The target was a YolD-like family protein from Priestia: MKKWRPFATMPEQYIGLKEMINKQSEVAQPVLTEEQMEQMNFTLIEALHTNKQVYLTYYKRGQCITETGCIQFVDSLGELFVFIDDVFELKNKMRLSELIDVRFV

The starting binder was an antibody Fv: VH: QVQLVQSGAEVKKPGASVKVSCKAFGYNFRISLTHWVRQAPGQGLEWVGWIISHSGETNYAQKFQGRVTMTRDTSISTAYMELSRLRSDDTAVYYCARLGLIFENGDIWGQGTMVTVSS VL: DIQMTQSPSSVSASVGDRVTIACRASESIRTFLNWYQQRPGKAPQLLIYAADNLLSGVPSRFSGSGSGTDFTLTINSLQPEDFATYYCQQSQNSSLTFGGGTKLEIK

Backbone model:
Amino acid sequence: MKKWRPFATMPEQYIGLKEMINKQSEVAQPVLTEEQMEQMNFTLIEALHTNKQVYLTYYKRGQCITETGCIQFVDSLGELFVFIDDVFELKNKMRLSELIDVRFV
Amino acid sequence: QVQLVQSGAEVKKPGASVKVSCKAFGYNFRISLTHWVRQAPGQGLEWVGWIISHSGETNYAQKFQGRVTMTRDTSISTAYMELSRLRSDDTAVYYCARLGLIFENGDIWGQGTMVTVSS
Amino acid sequence: DIQMTQSPSSVSASVGDRVTIACRASESIRTFLNWYQQRPGKAPQLLIYAADNLLSGVPSRFSGSGSGTDFTLTINSLQPEDFATYYCQQSQNSSLTFGGGTKLEIK
């Protein structure tokens, strides 16, 4: 029944010569198990509704990046979420497919 | 498809309690949080509280502390709100809703349950 | 609890008009502000989240703005279906509050 998949695996990548060179310093996007995705959903729901700080890990340009902040909203129809980072308190709109991990501070 | 279905209207006397049910269909109730919001006739929306399905953790608006109890039964995908020591100004439509974490169908509201408190 | 004050409490307007509704928080809520529409006899529906993001499927004539304590919902070129009551709602902390509502009536 569950249709929403906030931690979906990235589409298969096509690798060109230039991308092969850049990929030597990159990591592949982690593939999450069903159990990992379920646990992340529990944490995301609690973080969203409690406004507690989290460590947010997301995949961007071949790297996993971790930042701290709060989850402001999740828009599953638009496949996006909104994150307020602690450093600048700026609103960051991110894709759910890029999210790898959410943990409470 | 995805919906919240609430129990029927209730008429109560002052001092009594009411328990409203909210059954979820079409989504994973266990990994969700249910809000309760009320609306007195001709008035605005008033948040009552929320409950997290998997843990049972609750958070109540300060106005309702000590009078409201929210519970759930994950085996039947149902959330409950009980309001005690009812007063005439508790007369309202009580909604359950899934807000914030949006599945394919956006925010989901129940049809509302009218609770009337009169002597 | 964070108090939310909406103004005006009601407004009369014609189809095609531009309407602006204000919402003020008693303390900074950064951009943790949502807007809901409630048509007569119906449950509310989310329109705008995080102050200025339109929910998918919401017409582009709706827009939101603001941060901190002062927020605005704007409806450009009103349509007949836009005559409803509008609520702001803060989610800055785990205890939500709604504004008092703004009833938009046909002139």

The site had two parts. A target helix running from Glu38 to Thr50 faced mainly the VH loops, while strands bearing Gln72, Phe73, Val74, Val82 and Lys91 met CDR-H3 and VL. Salt bridges joined VH Arg30 to target Glu38 and VL Asp52 to target Lys91.

All structures and outcomes here were computed from predicted interfaces, and none was measured. Binder residues are marked VH or VL and numbered sequentially along each chain; unmarked residues are the target's. Each mutant was built on the current lead, initially the starting Fv, and compared with it.

## Mutant 1: VH 100, VL 31

VH Gly100→Glu with VL Thr31→Ser was predicted to bind far more weakly. The glycine had grazed target Leu48, Phe73 and Val74, and the threonine had hydrogen-bonded to Gln72. No reliable pose emerged, but a carboxylate forced among hydrophobic residues seemed a likelier cause than the loss of threonine's methyl group.

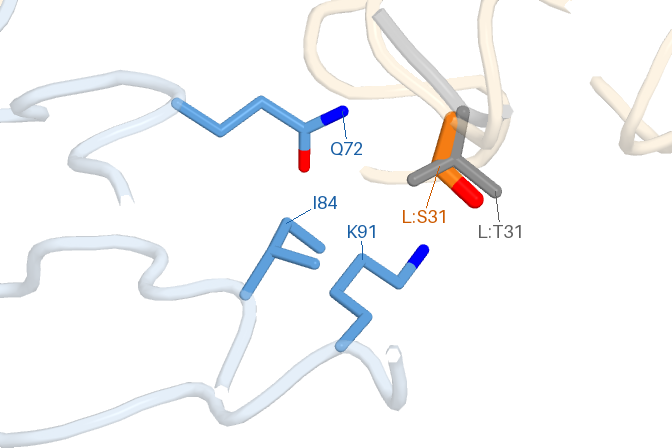
VL Thr31→Ser is overlaid on the earlier pose, with the old side chain gray, the new one orange, and target Gln72, Ile84 and Lys91 blue. These views use one predicted model apiece and draw its polar contacts as dashes; a bond that most other predictions lack is treated as absent in the text.

## Mutant 2: VH 30 and 100

Pairing VH Arg30→His with VH Gly100→Ala was expected to hurt. The arginine had bridged to target Glu38 and rested against Phe42, and a shorter, mostly neutral histidine would struggle to replace that charge pair. Alanine may also have crowded the glycine's niche, though the mutant's placement was uncertain.

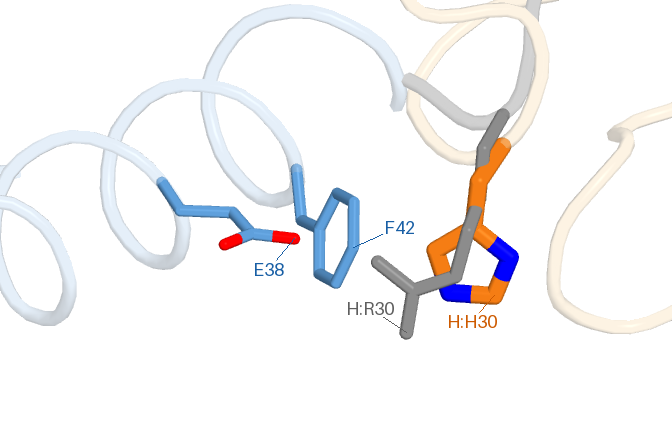
VH Arg30→His is shown with target Glu38 and Phe42.

## Mutant 3: VH 54 and 100

Much weaker binding was predicted for VH His54→Val plus VH Gly100→Lys. Valine removed a ring that had lain against target Phe42, while lysine brought length and charge to a hydrophobic spot. Without a dependable model of the complex, either could have been responsible.

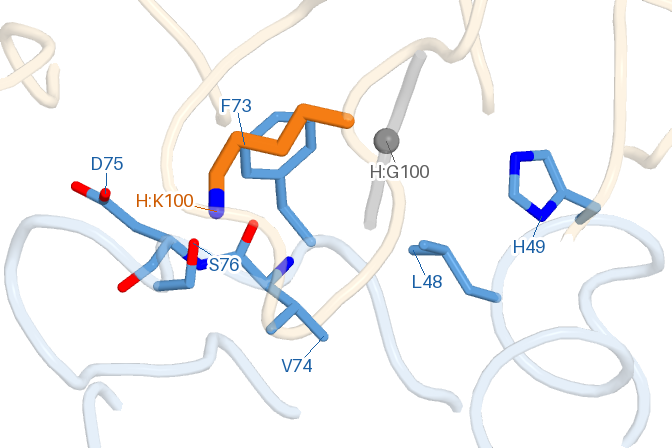
VH Gly100→Lys is overlaid on the earlier pose near target Leu48, His49, Phe73 and Val74.

## Mutant 4: VH 54

On its own, VH His54→Asn was predicted to bind more weakly. Its new contacts could not be assigned, but the result suggested that a small polar amide was a poorer partner for target Phe42 than an aromatic ring.

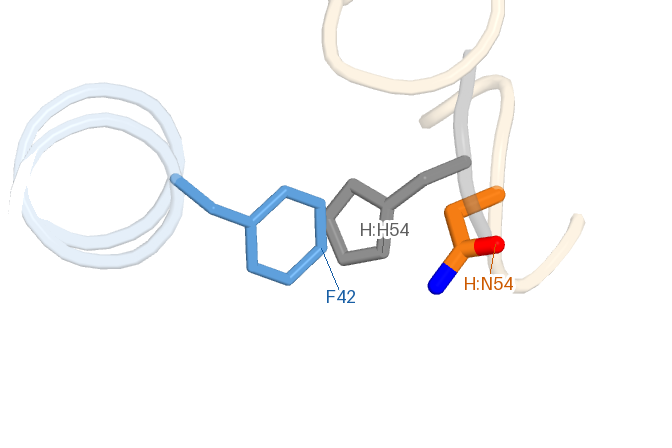
VH His54→Asn is shown beside target Phe42.

## Mutant 5: VH 101, VL 53

VH Leu101→Ile with VL Asn53→Tyr was predicted to bind more tightly and became the current lead. Isoleucine kept leucine's packing against target Ile45 and Leu48, though not Val74 in this model. In CDR-H3 the change was thus modest, but in CDR-L2 an asparagine that had only brushed Lys91 and Lys93 gave way to a tyrosine lying against both and Val82.

Nearby, VL Thr31 gained packing with Lys91 and VL Ala50 lost it with Gln72. A ring covering valine and the lysines' hydrocarbon stems plausibly explained the gain, although neither mutation was tested alone.

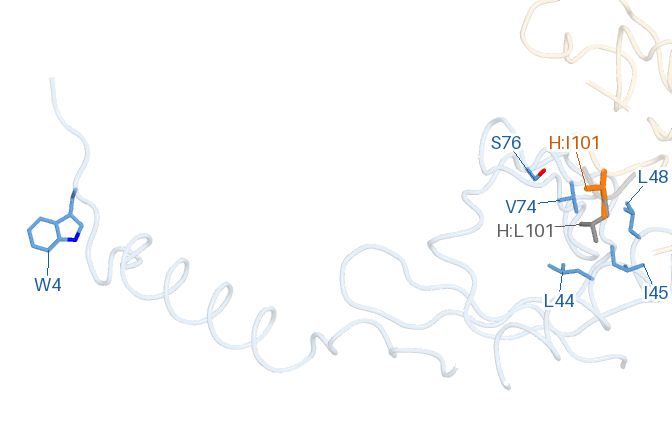
VH Leu101→Ile is shown among target Ile45, Leu48, Val74 and Ser76.

## Mutant 6: VH 31, VL 30

Together, VH Ile31→Tyr and VL Arg30→Thr were expected to hurt badly. The isoleucine had fitted against target Asn41 and Phe42, whereas the arginine had only skimmed Asn51 and Ile84. Tyrosine may have been too bulky beside the helix, but no trustworthy pose was available to confirm this.

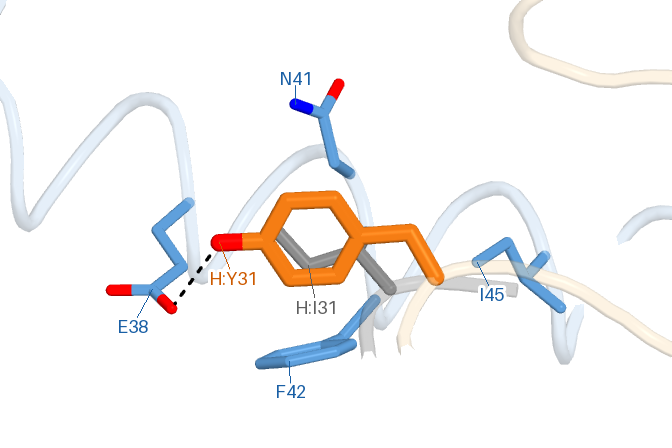
VH Ile31→Tyr is shown with target Glu38, Asn41, Phe42 and Ile45.

## Mutant 7: VH 103

VH Phe103→Asp was expected to help and was carried forward. In the current lead, this CDR-H3 phenylalanine had made only glancing contact with target Ser76, and aspartate lay just as loosely by Ser76 and Leu77. The contacts did not explain the gain; perhaps a polar group suited a position where a large ring had little to cover.

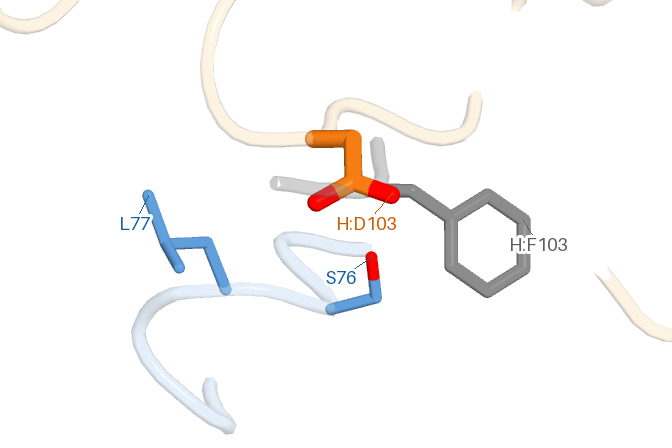
VH Phe103→Asp is shown beside target Ser76 and Leu77.

## Mutant 8: VL 52 and 53

Binding was predicted to weaken with VL Asp52→Ile and VL Tyr53→Leu. Isoleucine gave up the salt bridge to target Lys91 and found no stable contact. Leucine merely grazed Val82 and Asn92, where tyrosine had covered Val82 and both lysines. The loss of charge pairing and of ring surface could each have contributed.

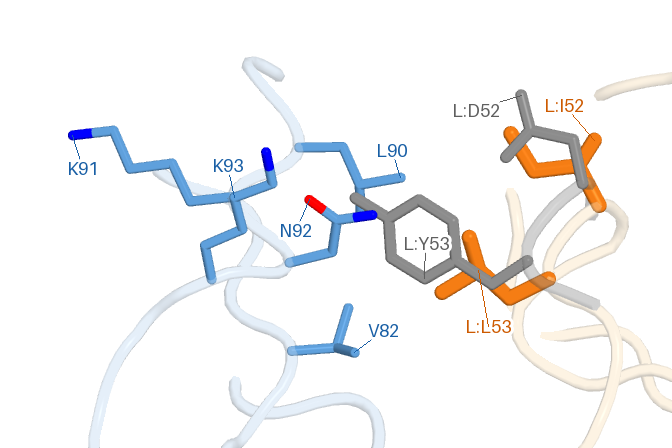
VL Asp52→Ile and VL Tyr53→Leu are shown with target Val82, Lys91, Asn92 and Lys93.

## Mutant 9: VH 102, VL 32

The mutant carrying VH Ile102→Leu and VL Phe32→Gln was predicted to bind more weakly. Leucine retained the backbone hydrogen bonds to target Val74 and Ser76 and the packing with Phe73, but not with Asp75. Glutamine hydrogen-bonded to Asn51 and Gln72, yet lost the ring's packing against Asn51 and Ile84.

Although VL Asn34 gained contact with Phe73, VH Ile101 came away from Leu48 and Val74, and VL Thr31 lost its bond to Gln72. The new polar contacts apparently did not repay the lost packing.

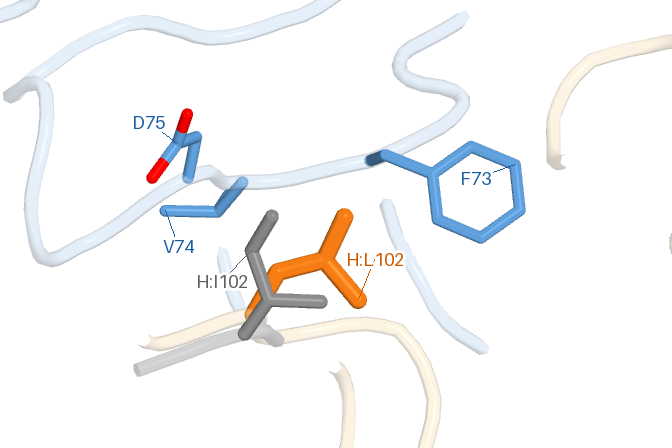
VH Ile102→Leu is shown along target Phe73, Val74 and Asp75.

## Mutant 10: VH 32

VH Ser32→Lys alone was expected to hurt greatly. Serine had scarcely reached target Ile45, and lysine packed against it, so the contacts gave no reason for the drop. A long, charged side chain may have been costly to accommodate between CDR-H1 and this hydrophobic residue.

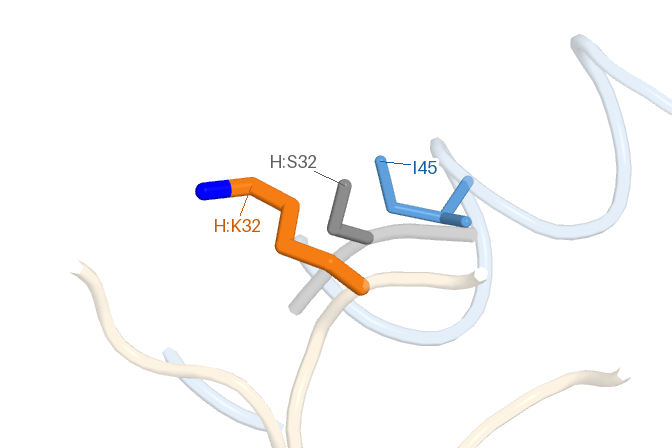
VH Ser32→Lys is shown beside target Ile45.

## Mutant 11: VH 33 and 54

Tighter binding was predicted for VH Leu33→Ala with VH His54→Tyr, and both entered the current lead. Alanine still met target His49, tyrosine took over histidine's contact with Phe42, and VH Ile31 gained packing against Ile45. The larger ring may have covered Phe42 better, or the smaller alanine may have let CDR-H1 settle closer; their shares could not be separated.

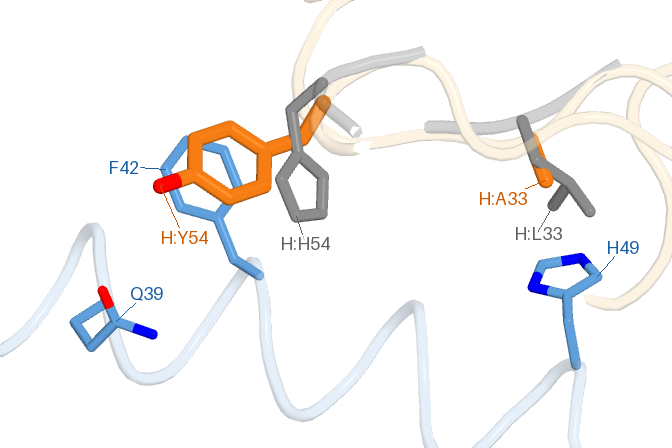
VH Leu33→Ala and VH His54→Tyr are shown with target Gln39, Phe42 and His49.

## Mutant 12: VH 35 and 100

Combining VH His35→Leu and VH Gly100→Ile was expected to hurt. Leucine could not reproduce histidine's hydrogen bond to target His49 and hardly reached it. Isoleucine kept the backbone bond that glycine by now made to Val74 and added packing with Leu48, His49 and Phe73, while VL Tyr49 gained contact with Val82. The lost hydrogen bond, or strain in CDR-H3, may have outweighed these additions.

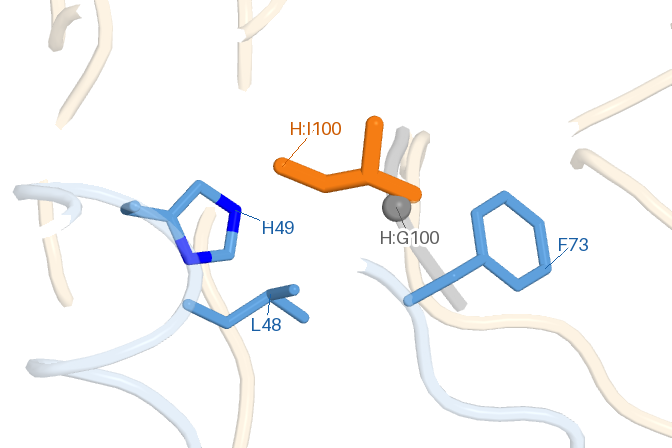
VH Gly100→Ile is shown with target Leu48, His49 and Phe73.

## Mutant 13: VH 100 and 103

VH Gly100→Asn plus VH Asp103→Gly was predicted to bind more weakly. Asparagine preserved the backbone bond to target Val74 and pressed against Leu48 and Phe73, while VH 103 stayed in faint contact with Ser76 and Leu77. Burying an amide among nonpolar groups, or loosening the loop with a new glycine, could have accounted for the result.

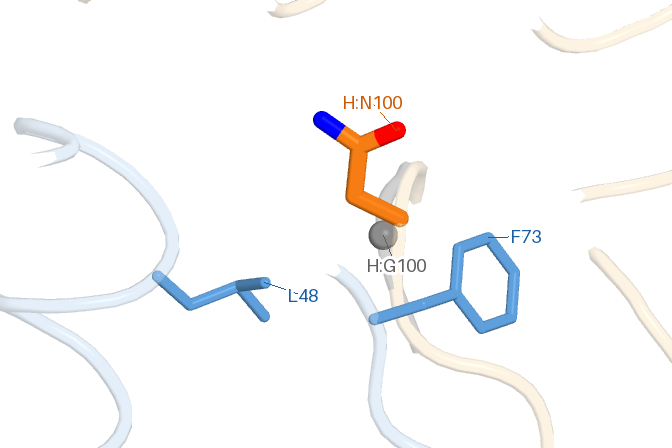
VH Gly100→Asn is shown near target Leu48 and Phe73.

## Mutant 14: VH 32

With VH Ser32→Trp, the Fv was predicted to bind far more weakly. Tryptophan packed against target Ile45, which serine had only brushed, but VH Ile31 lost its own contact with that residue. Taken with the lysine result, this pointed to a shortage of room at VH 32, regardless of charge.

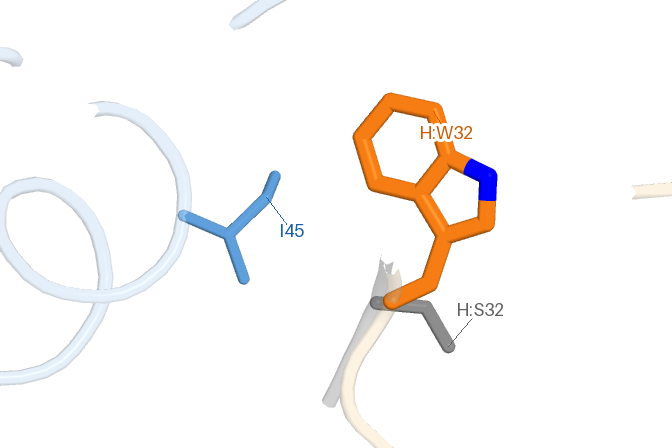
VH Ser32→Trp is shown beside target Ile45.

## Mutant 15: VH 57, VL 94

VH Glu57→Arg with VL Ser94→Tyr was expected to hurt severely. The glutamate had sat near the like-charged target Glu46, and the serine had packed against Thr50. Reversing the charge looked chemically favorable, so tyrosine's bulk was a reasonable suspect, but the complex could not be modelled with confidence and neither mutation was cleared.

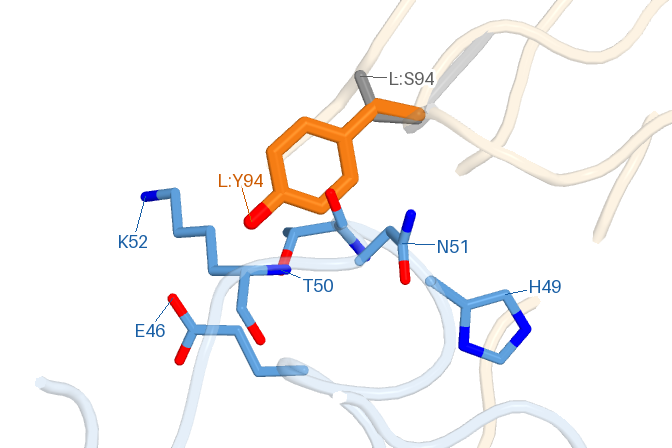
VL Ser94→Tyr is overlaid on the earlier pose near target Glu46, His49, Thr50 and Asn51.

## Mutant 16: VL 53

VL Tyr53→Trp left predicted binding about unchanged, and tyrosine was retained. Tryptophan covered the same target residues, Val82, Lys91 and Lys93, while VL Leu46 lost contact with Phe73. This patch seemed to accept either ring without rewarding extra size.

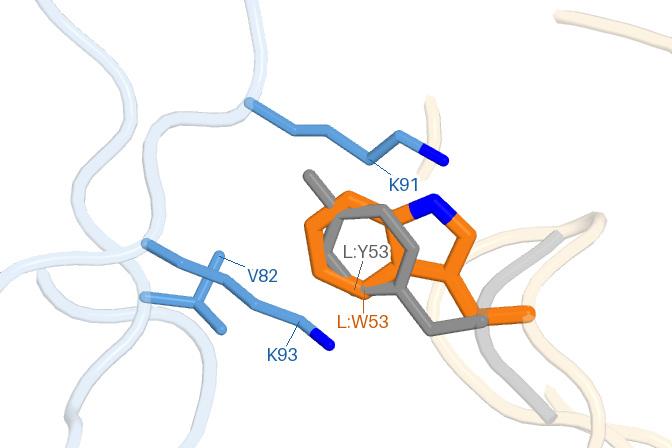
VL Tyr53→Trp is shown with target Val82, Lys91 and Lys93.

## Mutant 17: VH 30 and 32

Weaker binding was predicted for VH Arg30→Gln with VH Ser32→Asp. Glutamine lost the salt bridge to target Glu38 and most of the contact with Phe42. Aspartate, like serine, only skirted Ile45, and it also grazed His49. VH Ile31 lost its packing with Asn41 and Ile45, as did VH His35 with His49, suggesting that CDR-H1 had loosened from the helix.

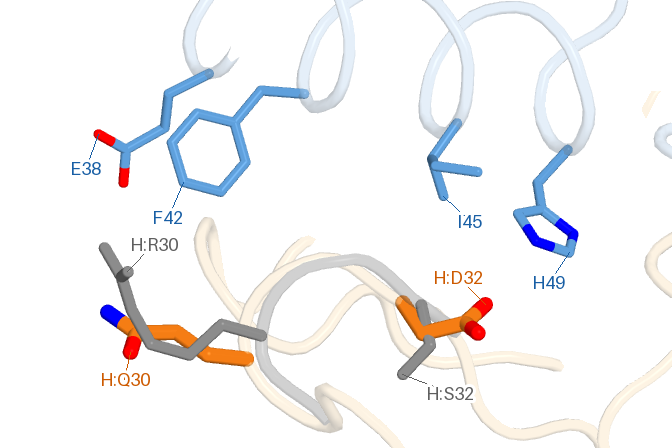
VH Arg30→Gln and VH Ser32→Asp are shown with target Glu38, Phe42, Ile45 and His49.

## The resulting design

The best design overall was mutant 11: VH: QVQLVQSGAEVKKPGASVKVSCKAFGYNFRISATHWVRQAPGQGLEWVGWIISYSGETNYAQKFQGRVTMTRDTSISTAYMELSRLRSDDTAVYYCARLGIIDENGDIWGQGTMVTVSS VL: DIQMTQSPSSVSASVGDRVTIACRASESIRTFLNWYQQRPGKAPQLLIYAADYLLSGVPSRFSGSGSGTDFTLTINSLQPEDFATYYCQQSQNSSLTFGGGTKLEIK

It carried VH Leu33→Ala, VH His54→Tyr, VH Leu101→Ile, VH Phe103→Asp and VL Asn53→Tyr. Its interface was modelled with confidence, and it was predicted to bind far more tightly than the start.

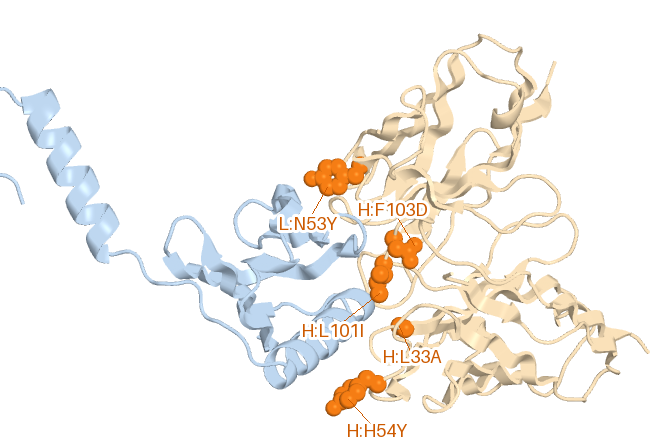
The final complex is shown with the target pale blue, the binder pale orange and the mutated side chains as orange spheres.

## What the target wanted

Along the helix, the predictions favored arginine at VH 30 for target Glu38, isoleucine at VH 31 against Asn41, Phe42 and Ile45, and an aromatic ring at VH 54 for Phe42. Target His49 was served by a hydrogen-bonding histidine at VH 35, with alanine sufficient at VH 33.

Toward the strands, they favored branched hydrophobic residues at VH 101 and 102, with the CDR-H3 backbone bonded to target Val74 and Ser76, and aspartate over phenylalanine at VH 103. The preferred designs also had phenylalanine at VL 32 against Asn51, Gln72 and Ile84, an acid at VL 52 for Lys91, and tyrosine or tryptophan at VL 53 across Val82 and the lysines. Many of these preferences rested on paired mutations.

The predictions argued against bulk at VH 32, against trading interface rings for polar amides, and against replacing VH Gly100, where every substitution fared worse, though always alongside a second mutation. At VH 32 and VH 100, they favored the small residue even when a larger one touched more of the target.